Side chains at the interface of a minibinder and a MarR-type protein

A tryptophan sits on one helix of the target, offering a broad aromatic face and a ring NH that can donate a hydrogen bond. Around it lie leucines, a tyrosine and several charged side chains. The target is an HTH marR-type domain-containing protein from the Terrabacteria group, and its partner is a helical minibinder of 81 residues.

Target sequence: MDVTERRITRIARGVGIFTHQIMRRMGIGPSELDVLLYVRWHPGTTMTELCRRLEIDKGAAARQLASLQAKGYLRREPNPADGRSQLLFATEKGDALRSSKQHLEELFYEWLLEPLSEEEQKELARLLEIVERRCWEERQADFPHVRERFLEEEKRHAEQEPQPEKKGGE

Starting binder sequence: MTLEEFFEKLVELNKGEIREAVEENDELSEAQILKLFFHLVEDTDEKEGKKLSPKELEELERMFFDHVRKLQKEKAEDKSS

Backbone model:
């Protein structure tokens, strides 16, 4: 019997729905976010340097920079050292954007756990670490124990099913 | 906060995400590792990360690359045994 009543599965699904909706609402794709984060951590970088470090082609980078600028997340300044390039900076809006999948998940879980005491939160975290480690180990070994239990369950069901009566005259 | 302390915090707080990235990919390129790194620095402690000099940030990047490469080697050795 599953004493969790699939609650871990249902919670993970709800968090996934939330993060997906937020990321879609902001209109920022994964590649655009990578570019924005790089610029946030390297203010004054150039498109050439960004393309080199992130291994993206200049055409794609140009489109992503133009899109981020149009959405108000990036700005450009003339490069006094090289008139052929521009320096890239995140705007105040770009600096305020906190939409990584992990950040959104953490925000959701923090809110979910607020009704629990600090002691209950610690115990839940402890228990989750134990089951997560076991799950990870099982996954690394390609599910040998869970697969075996499934096969035993199938065998038990087959033994309980009525066997069809064979008809003479085939 | 020291560079080593920040690195330890980054790895510990994000060990599930790092593990998932290594598991989902047979090999991560340097660019993929760099992209992951900046997402994780943001999620670990943006304010403390912003205090790092450019030189310290480069060293943190190298420490992270070495960590991910170590995990990839461990995954490959486990599969071959």
């Amino acid at each position: 019997m599953d004493v969790t009543e699939r609650r871990i599965t249902r919670i993970a699904r709800g968090v996934g729905i939330f993060t997906h909706q937020i990321m879609r609402r902001m209109g920022i794709g994964p590649s655009e976010l990578d570019v924005l984060l790089y610029v946030r951590w390297h203010p004054g970088t150039t498109m050439t340097e960004l393309c080199r470090r992130l291994e993206i082609d200049k055409g794609a980078a140009a489109r992503q920079l133009a899109s981020l600028q149009a959405k108000g997340y990036l700005r450009r300044e003339p490069n006094p050292a090289d008139g052929r390039s521009q320096l890239l900076f995140a705007t105040e809006k770009g600096d305020a954007l906190r939409s990584s999948k992990q950040h959104l998940e953490e925000l959701f879980y923090e809110w979910l756990l607020e009704p629990l005491s600090e002691e209950e939160q610690k115990e839940l975290a402890r228990l989750l670490e134990i089951v997560e480690r076991r799950c990870w180990e099982e996954r690394q070994a390609d599910f040998p124990h869970v697969r075996e239990r499934f096969l035993e369950e199938e065998k038990r069901h087959a033994e309980q099913e009525p066997q069809p009566e064979k008809k003479g005259g085939e | 906060m020291t560079l080593e302390e920040f690195f330890e915090k980054l790895v510990e707080l994000n060990k599930g995400e790092i593990r998932e990235a290594v598991e989902e990919n047979d090999e991560l390129s340097e660019a993929q590792i760099l992209k992951l790194f900046f997402h994780l620095v943001e999620d670990t402690d943006e304010k403390e990360g912003k205090k790092l000099s450019p030189k310290e940030l480069e060293e943190l990047e190298r420490m992270f690359f070495d960590h991910v490469r170590k995990l990839q080697k461990e995954k490959a050795e486990d599969k071959s045994s």

Binding was never measured here; every structure and outcome is a computed prediction. Each trial makes mutations in the best design so far, the incumbent, and is compared with it.

Trial 1 puts phenylalanine in place of Leu34 and isoleucine in place of Glu42, both on the binder's second helix. In their presence, predicted binding appears diminished. Leu34 rests against target Tyr38 and Arg53, while Glu42 lies on target Leu37, forms a salt bridge with Arg40 and hydrogen-bonds to Trp41. The variant cannot be placed reliably on the target, so its contacts are unknown, and neither mutation can be singled out. The starting design remains the incumbent.

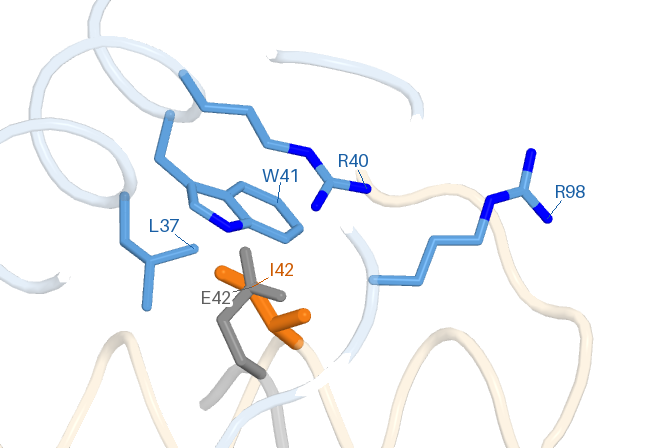
Isoleucine (orange) in place of binder Glu42 (gray), with target Leu37, Arg40, Trp41 and Arg98 in blue. In every panel, a dashed line is a polar contact in that particular model; the discussion ignores those that don't recur across predictions.

In trial 2, the binder's first helix receives phenylalanine in place of Arg19 and tryptophan in place of Glu23. What follows for modelled binding is no net effect. Position 19 gives up a salt bridge with target Glu132 but stays against Trp136, and position 23 trades its hydrogen bond to target Gln140 for packing. Binder Glu24 gains a salt bridge with target Arg139, which may offset the losses. Neither mutation is kept.

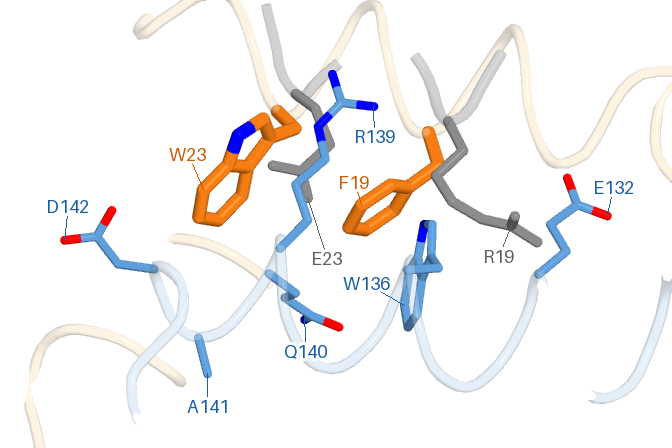
Phenylalanine in place of Arg19 and tryptophan in place of Glu23, with target Glu132, Trp136, Arg139 and Gln140.

If the binder is given tyrosine in place of Leu34 and glutamate in place of Lys35, as in trial 3, it is predicted to bind worse. Lys35 lies against target Asp34 and Leu54, so a glutamate there could be repelled by the aspartate. A ring may also fit poorly at binder position 34. With no dependable model of the complex, both ideas remain guesses, and the incumbent stands.

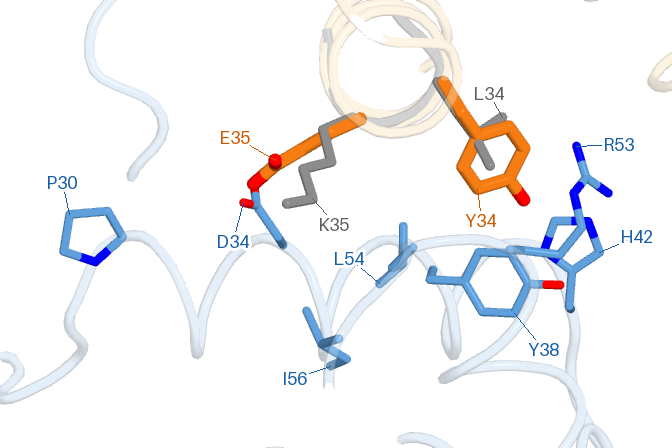
Tyrosine in place of Leu34 and glutamate in place of Lys35, overlaid on the earlier design's pose, with target Asp34, Tyr38, Arg53 and Leu54.

Trial 4 brings leucine in place of Phe38 and phenylalanine in place of Glu42, on the second helix. My read is probably a large gain in predicted affinity. Phe38 touches target Trp41 and His42, whereas Leu38 settles among Leu37, Tyr38 and Trp41. Phe42 gives up the glutamate's polar bonds but lies against target Leu37, Arg40 and the stretch from Leu97 to Ser100.

The binder also shifts: its Glu20 and Glu24 pair with target Arg139, while its Val41 and Lys50 leave Trp41. Better burial of nonpolar surface is a plausible reason for the gain, though the credit belongs to the pair. Both mutations enter the new incumbent.

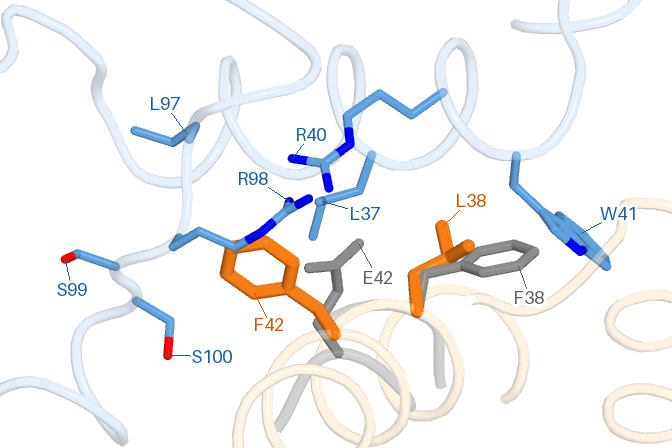
Leucine in place of Phe38 and phenylalanine in place of Glu42, with target Leu37, Arg40, Trp41 and Leu97 to Ser100.

With tyrosine in place of Phe42, in trial 5, computed binding appears unaffected. The ring still meets target Leu37, Arg40 and Arg98, and the tyrosine adds hydrogen bonds to the backbone of Leu97 and Arg98. A hydroxyl must shed water to make such bonds, which may cancel their benefit. Phenylalanine stays.

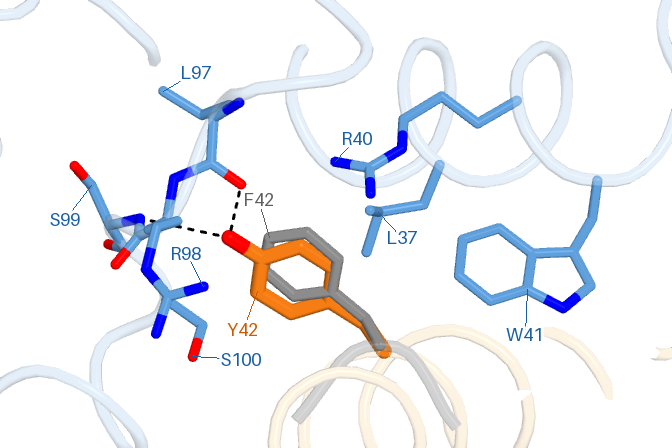
Tyrosine in place of Phe42, with target Leu37, Arg40, Leu97 and Arg98.

Trial 6 changes the binder one helical turn further on, with arginine in place of Glu46. The predicted result is no net change in binding. Glu46 touches target Arg98; the arginine keeps that contact, reaches His103 and forms a salt bridge with Glu106. This patch carries both charges, which may be why it accepts either side chain. The incumbent retains Glu46.

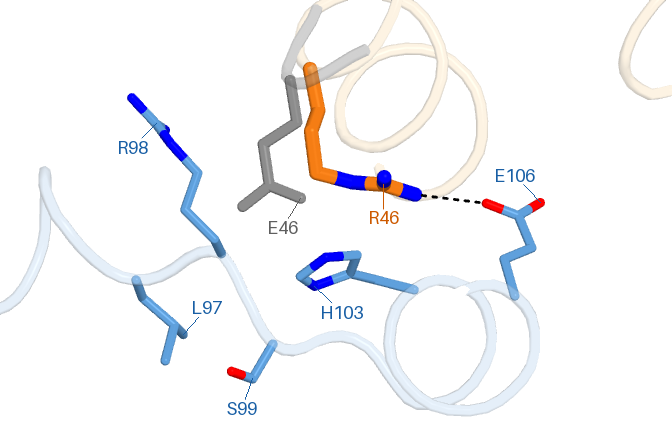
Arginine in place of Glu46, with target Arg98, His103 and Glu106.

Given aspartate in place of Asn14 and arginine in place of Lys35, the binder of trial 7 is expected to bind no differently. Asp14, on the first helix, loses the asparagine's hydrogen bond to target Gln102. Arg35 preserves the lysine's packing and its hydrogen bond to the backbone of target Leu54, and adds a salt bridge with Asp34. Loss and gain may balance, or both may be minor. Neither mutation is carried forward.

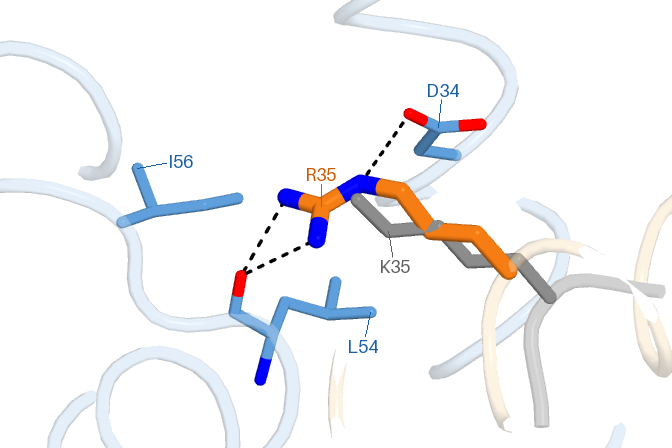
Arginine in place of Lys35, with target Asp34, Leu54 and Ile56.

Trial 8 combines isoleucine in place of Ala31, isoleucine in place of Phe42 and lysine in place of Glu46. I read this as probably a large loss in modelled affinity. Position 31 still touches target Leu54 and Glu55. Ile42 holds on to target Leu37 and Arg40 but no longer reaches Leu97 to Ser100, and Lys46 parts from Arg98 without finding a lasting partner. A short, branched side chain may be a poor substitute for the ring, but the other mutations could share the blame. The incumbent is unchanged.

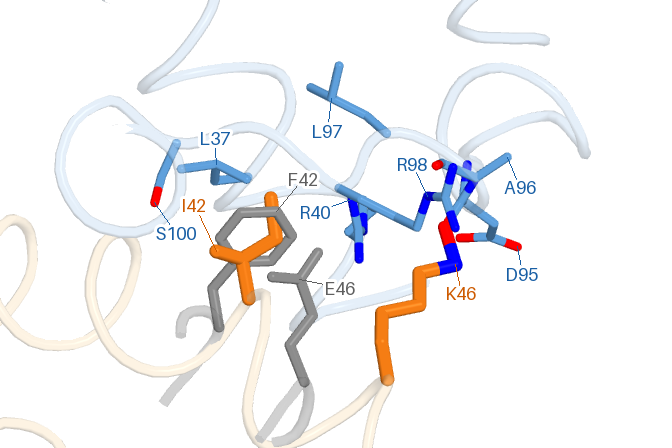
Isoleucine in place of Phe42 and lysine in place of Glu46, with target Leu37, Arg40, Leu97 and Arg98.

In the presence of glutamate in place of Arg19 and tyrosine in place of Phe42, predicted binding in trial 9 appears unaffected. Arg19 sits near the like charge of target Arg133; Glu19 removes that pairing but only grazes Trp136. Tyr42 again hydrogen-bonds to the backbone of target Leu97. Since tyrosine alone makes little difference, the glutamate seems to matter little in this setting. Both are set aside.

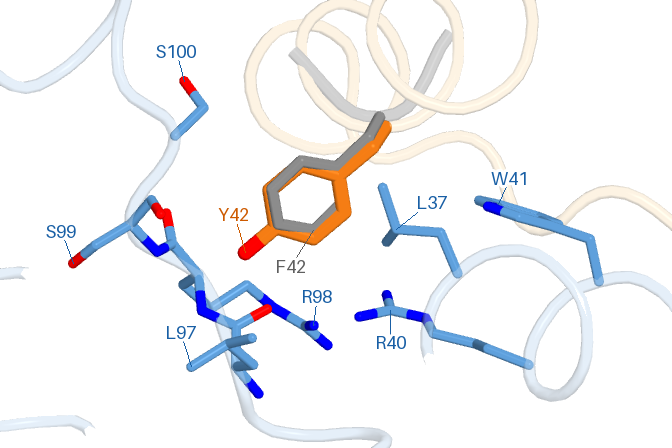
Tyrosine in place of Phe42, with target Leu37, Arg40, Trp41 and Leu97 to Ser100.

Trial 10 changes the second helix by glutamate in place of Asp43. What follows for computed binding is enhancement. The aspartate hydrogen-bonds to target Ser100 and touches Gln102, while the glutamate, one methylene longer, lies against both. Binder Val41 and Glu46 come into contact with target Trp41, although binder Asn14 loses its hydrogen bond to Gln102. The charge is the same, so the gain may come from the added reach or from these adjustments nearby. This variant becomes the incumbent.

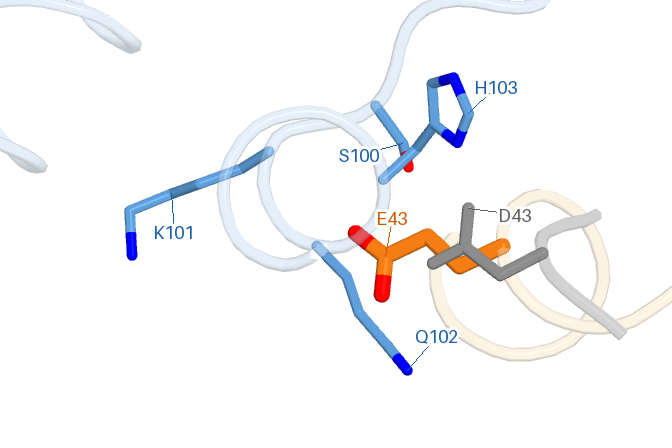
Glutamate in place of Asp43, with target Ser100, Lys101, Gln102 and His103.

If the third helix is given phenylalanine in place of Glu61, as in trial 11, the binder is predicted to bind far worse. Glu61 hydrogen-bonds to target Trp41 and His42 and forms a salt bridge with Arg53. Phenylalanine can do neither and simply leans on Trp41. As the mutation comes alone, it is good evidence that this polar network is worth more than a ring beside the tryptophan. Glu61 stays.

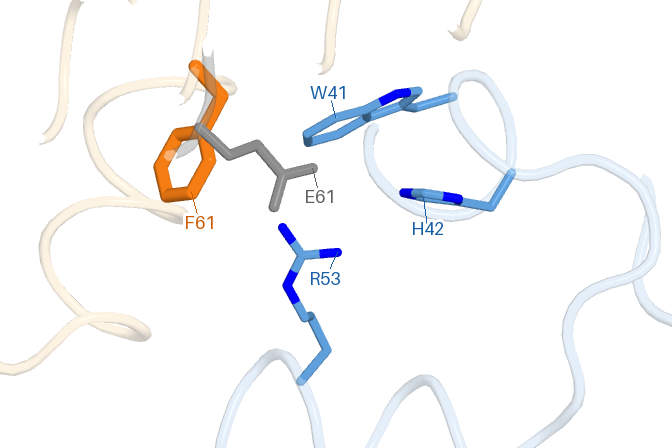
Phenylalanine in place of Glu61, with target Trp41, His42 and Arg53.

Trial 12 puts glutamate in place of Arg19 by itself. My read is probably a loss in predicted affinity. Either side chain rests on target Trp136, so the local contacts do not explain the result. Farther off, binder Lys50, which in this incumbent engages target Arg40 and Trp41, lets go of them, and Glu61 loses its hydrogen bond to Trp41. Comparison with trial 9 suggests that a mutation's effect depends on the surrounding sequence. Arg19 is retained.

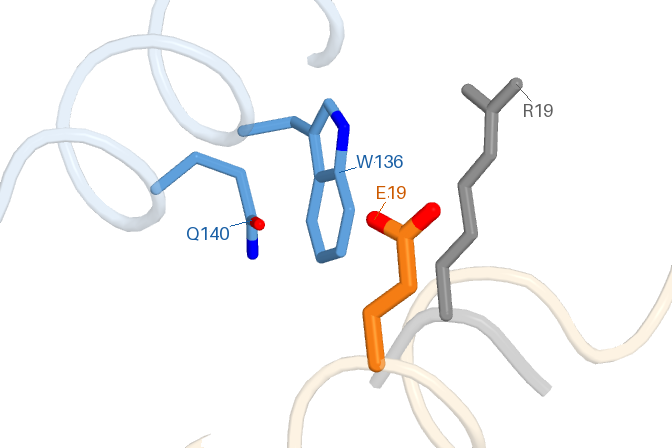
Glutamate in place of Arg19, with target Trp136 and Gln140.

Trial 13 has lysine in place of Ala31, isoleucine in place of Leu38 and glutamate in place of Lys55. In their presence, modelled binding appears greatly diminished. Lys31 keeps the alanine's neighbours, target Leu54 and Glu55, and binder position 55 has no persistent contact before or after. Ile38 still meets target Leu37 and Tyr38 but exchanges Trp41 for Asp34. Branching nearer the backbone may suit this spot poorly, or bulk at position 31 may crowd the helix; the trial cannot separate these. The incumbent holds.

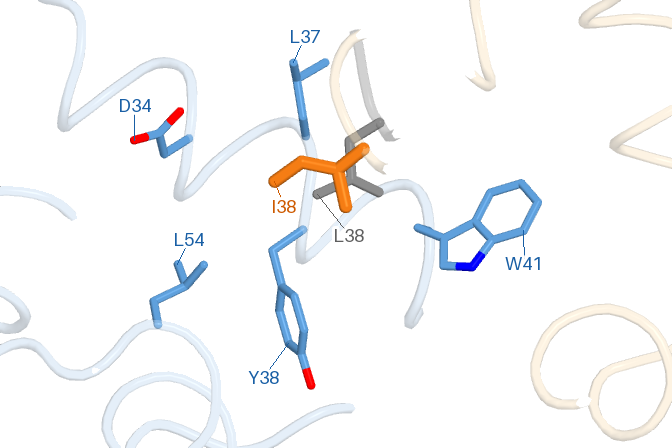
Isoleucine in place of Leu38, with target Asp34, Leu37, Tyr38 and Trp41.

In trial 14, the binder receives serine in place of Asn14, methionine in place of Leu38 and aspartate in place of Lys50. What follows for predicted binding is severe impairment. Ser14 loses a faint contact with target Gln102, and Met38 touches the same residues as leucine. In the binder's loop, Lys50 hydrogen-bonds to the backbone of target Arg40 and lies on Trp41, whereas Asp50 pairs with Arg98. The binder shifts, and its Arg19, Glu23 and His39 lose their packing on target Trp136, Gln140 and Leu37, respectively. The new salt bridge may come at the expense of the wider fit, but no single cause is isolated. All three mutations are dropped.

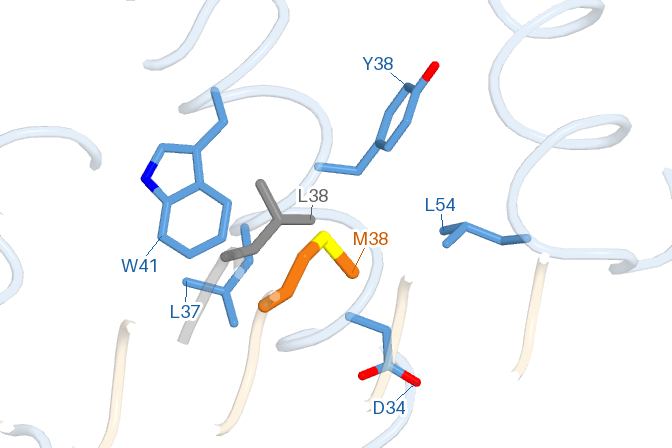
Methionine in place of Leu38, with target Leu37, Tyr38 and Trp41.

Given aspartate in place of Glu43, methionine in place of Asp45 and lysine in place of Leu57, the binder of trial 15 is expected to bind better. Back as aspartate, position 43 leaves target Ser100 and Gln102 and only brushes His103. Asp45 has no regular partner, but Met45 lies against target Trp41. On the third helix, Lys57 keeps the leucine's contact with Trp41 and adds a hydrogen bond to its backbone. Binder Phe42 also meets Trp41 as it leaves target Leu97 to Ser99, and Glu46 pairs with target Arg98. Fuller enclosure of the tryptophan plausibly explains the gain, and the three mutations are carried forward together.

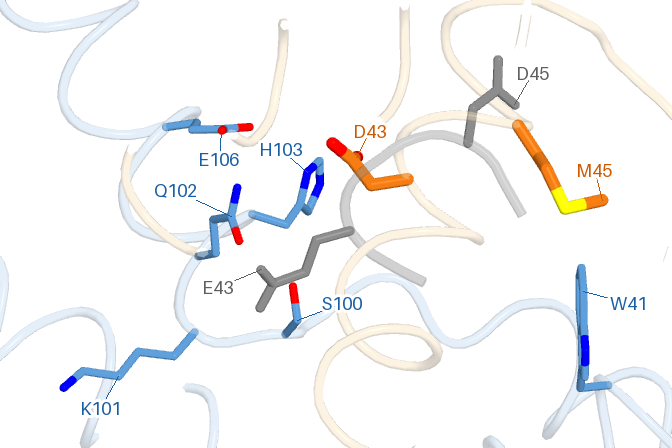
Aspartate in place of Glu43 and methionine in place of Asp45, with target Trp41, Ser100, Gln102 and His103.

This variant is the best overall, with a confidently modelled interface and predicted binding far better than that of the starting design. It differs from the start by Leu38, Phe42, Met45 and Lys57.

Final binder sequence: MTLEEFFEKLVELNKGEIREAVEENDELSEAQILKLFLHLVFDTMEKEGKKLSPKEKEELERMFFDHVRKLQKEKAEDKSS

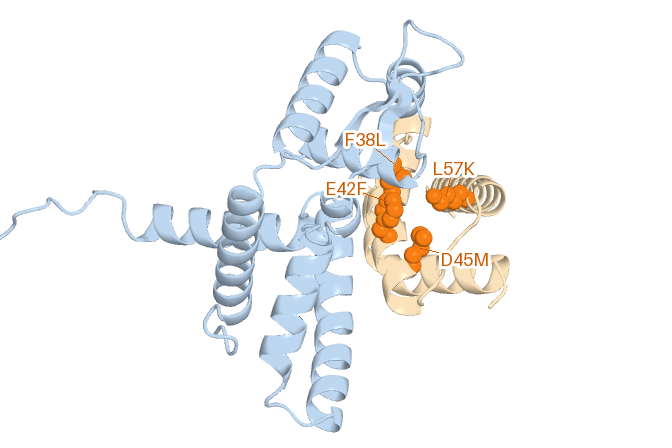
The whole final complex, with the target pale blue, the binder pale orange and the side chains that differ from the start as orange spheres.

The predictions favor a binder that surrounds target Trp41 and covers the neighbouring Leu37 and Tyr38. On the binder's second helix, that means leucine at 38 and an aromatic ring at 42, where phenylalanine and tyrosine fare alike. Methionine at 45 and lysine at 57 are favored as a set with aspartate at 43, although glutamate does better at 43 without them. Position 61 calls for a side chain like glutamate, able to bond with target Trp41, His42 and Arg53. Around this core, the best design pairs binder Glu20 and Glu24 with target Arg139, Glu46 with Arg98, and Lys47 with Glu106.

The clearest things to avoid are phenylalanine at binder position 61 and, depending on the background, glutamate at 19. Rings at 34, larger residues at 31, glutamate at 35, isoleucine or methionine at 38, isoleucine at 42 and aspartate at 50 are suspect, though each is tried only in combination. An added hydrogen bond or salt bridge does not by itself assure better predicted binding. What the predictions favor most is close nonpolar packing around the tryptophan, with the polar bonds beside it preserved.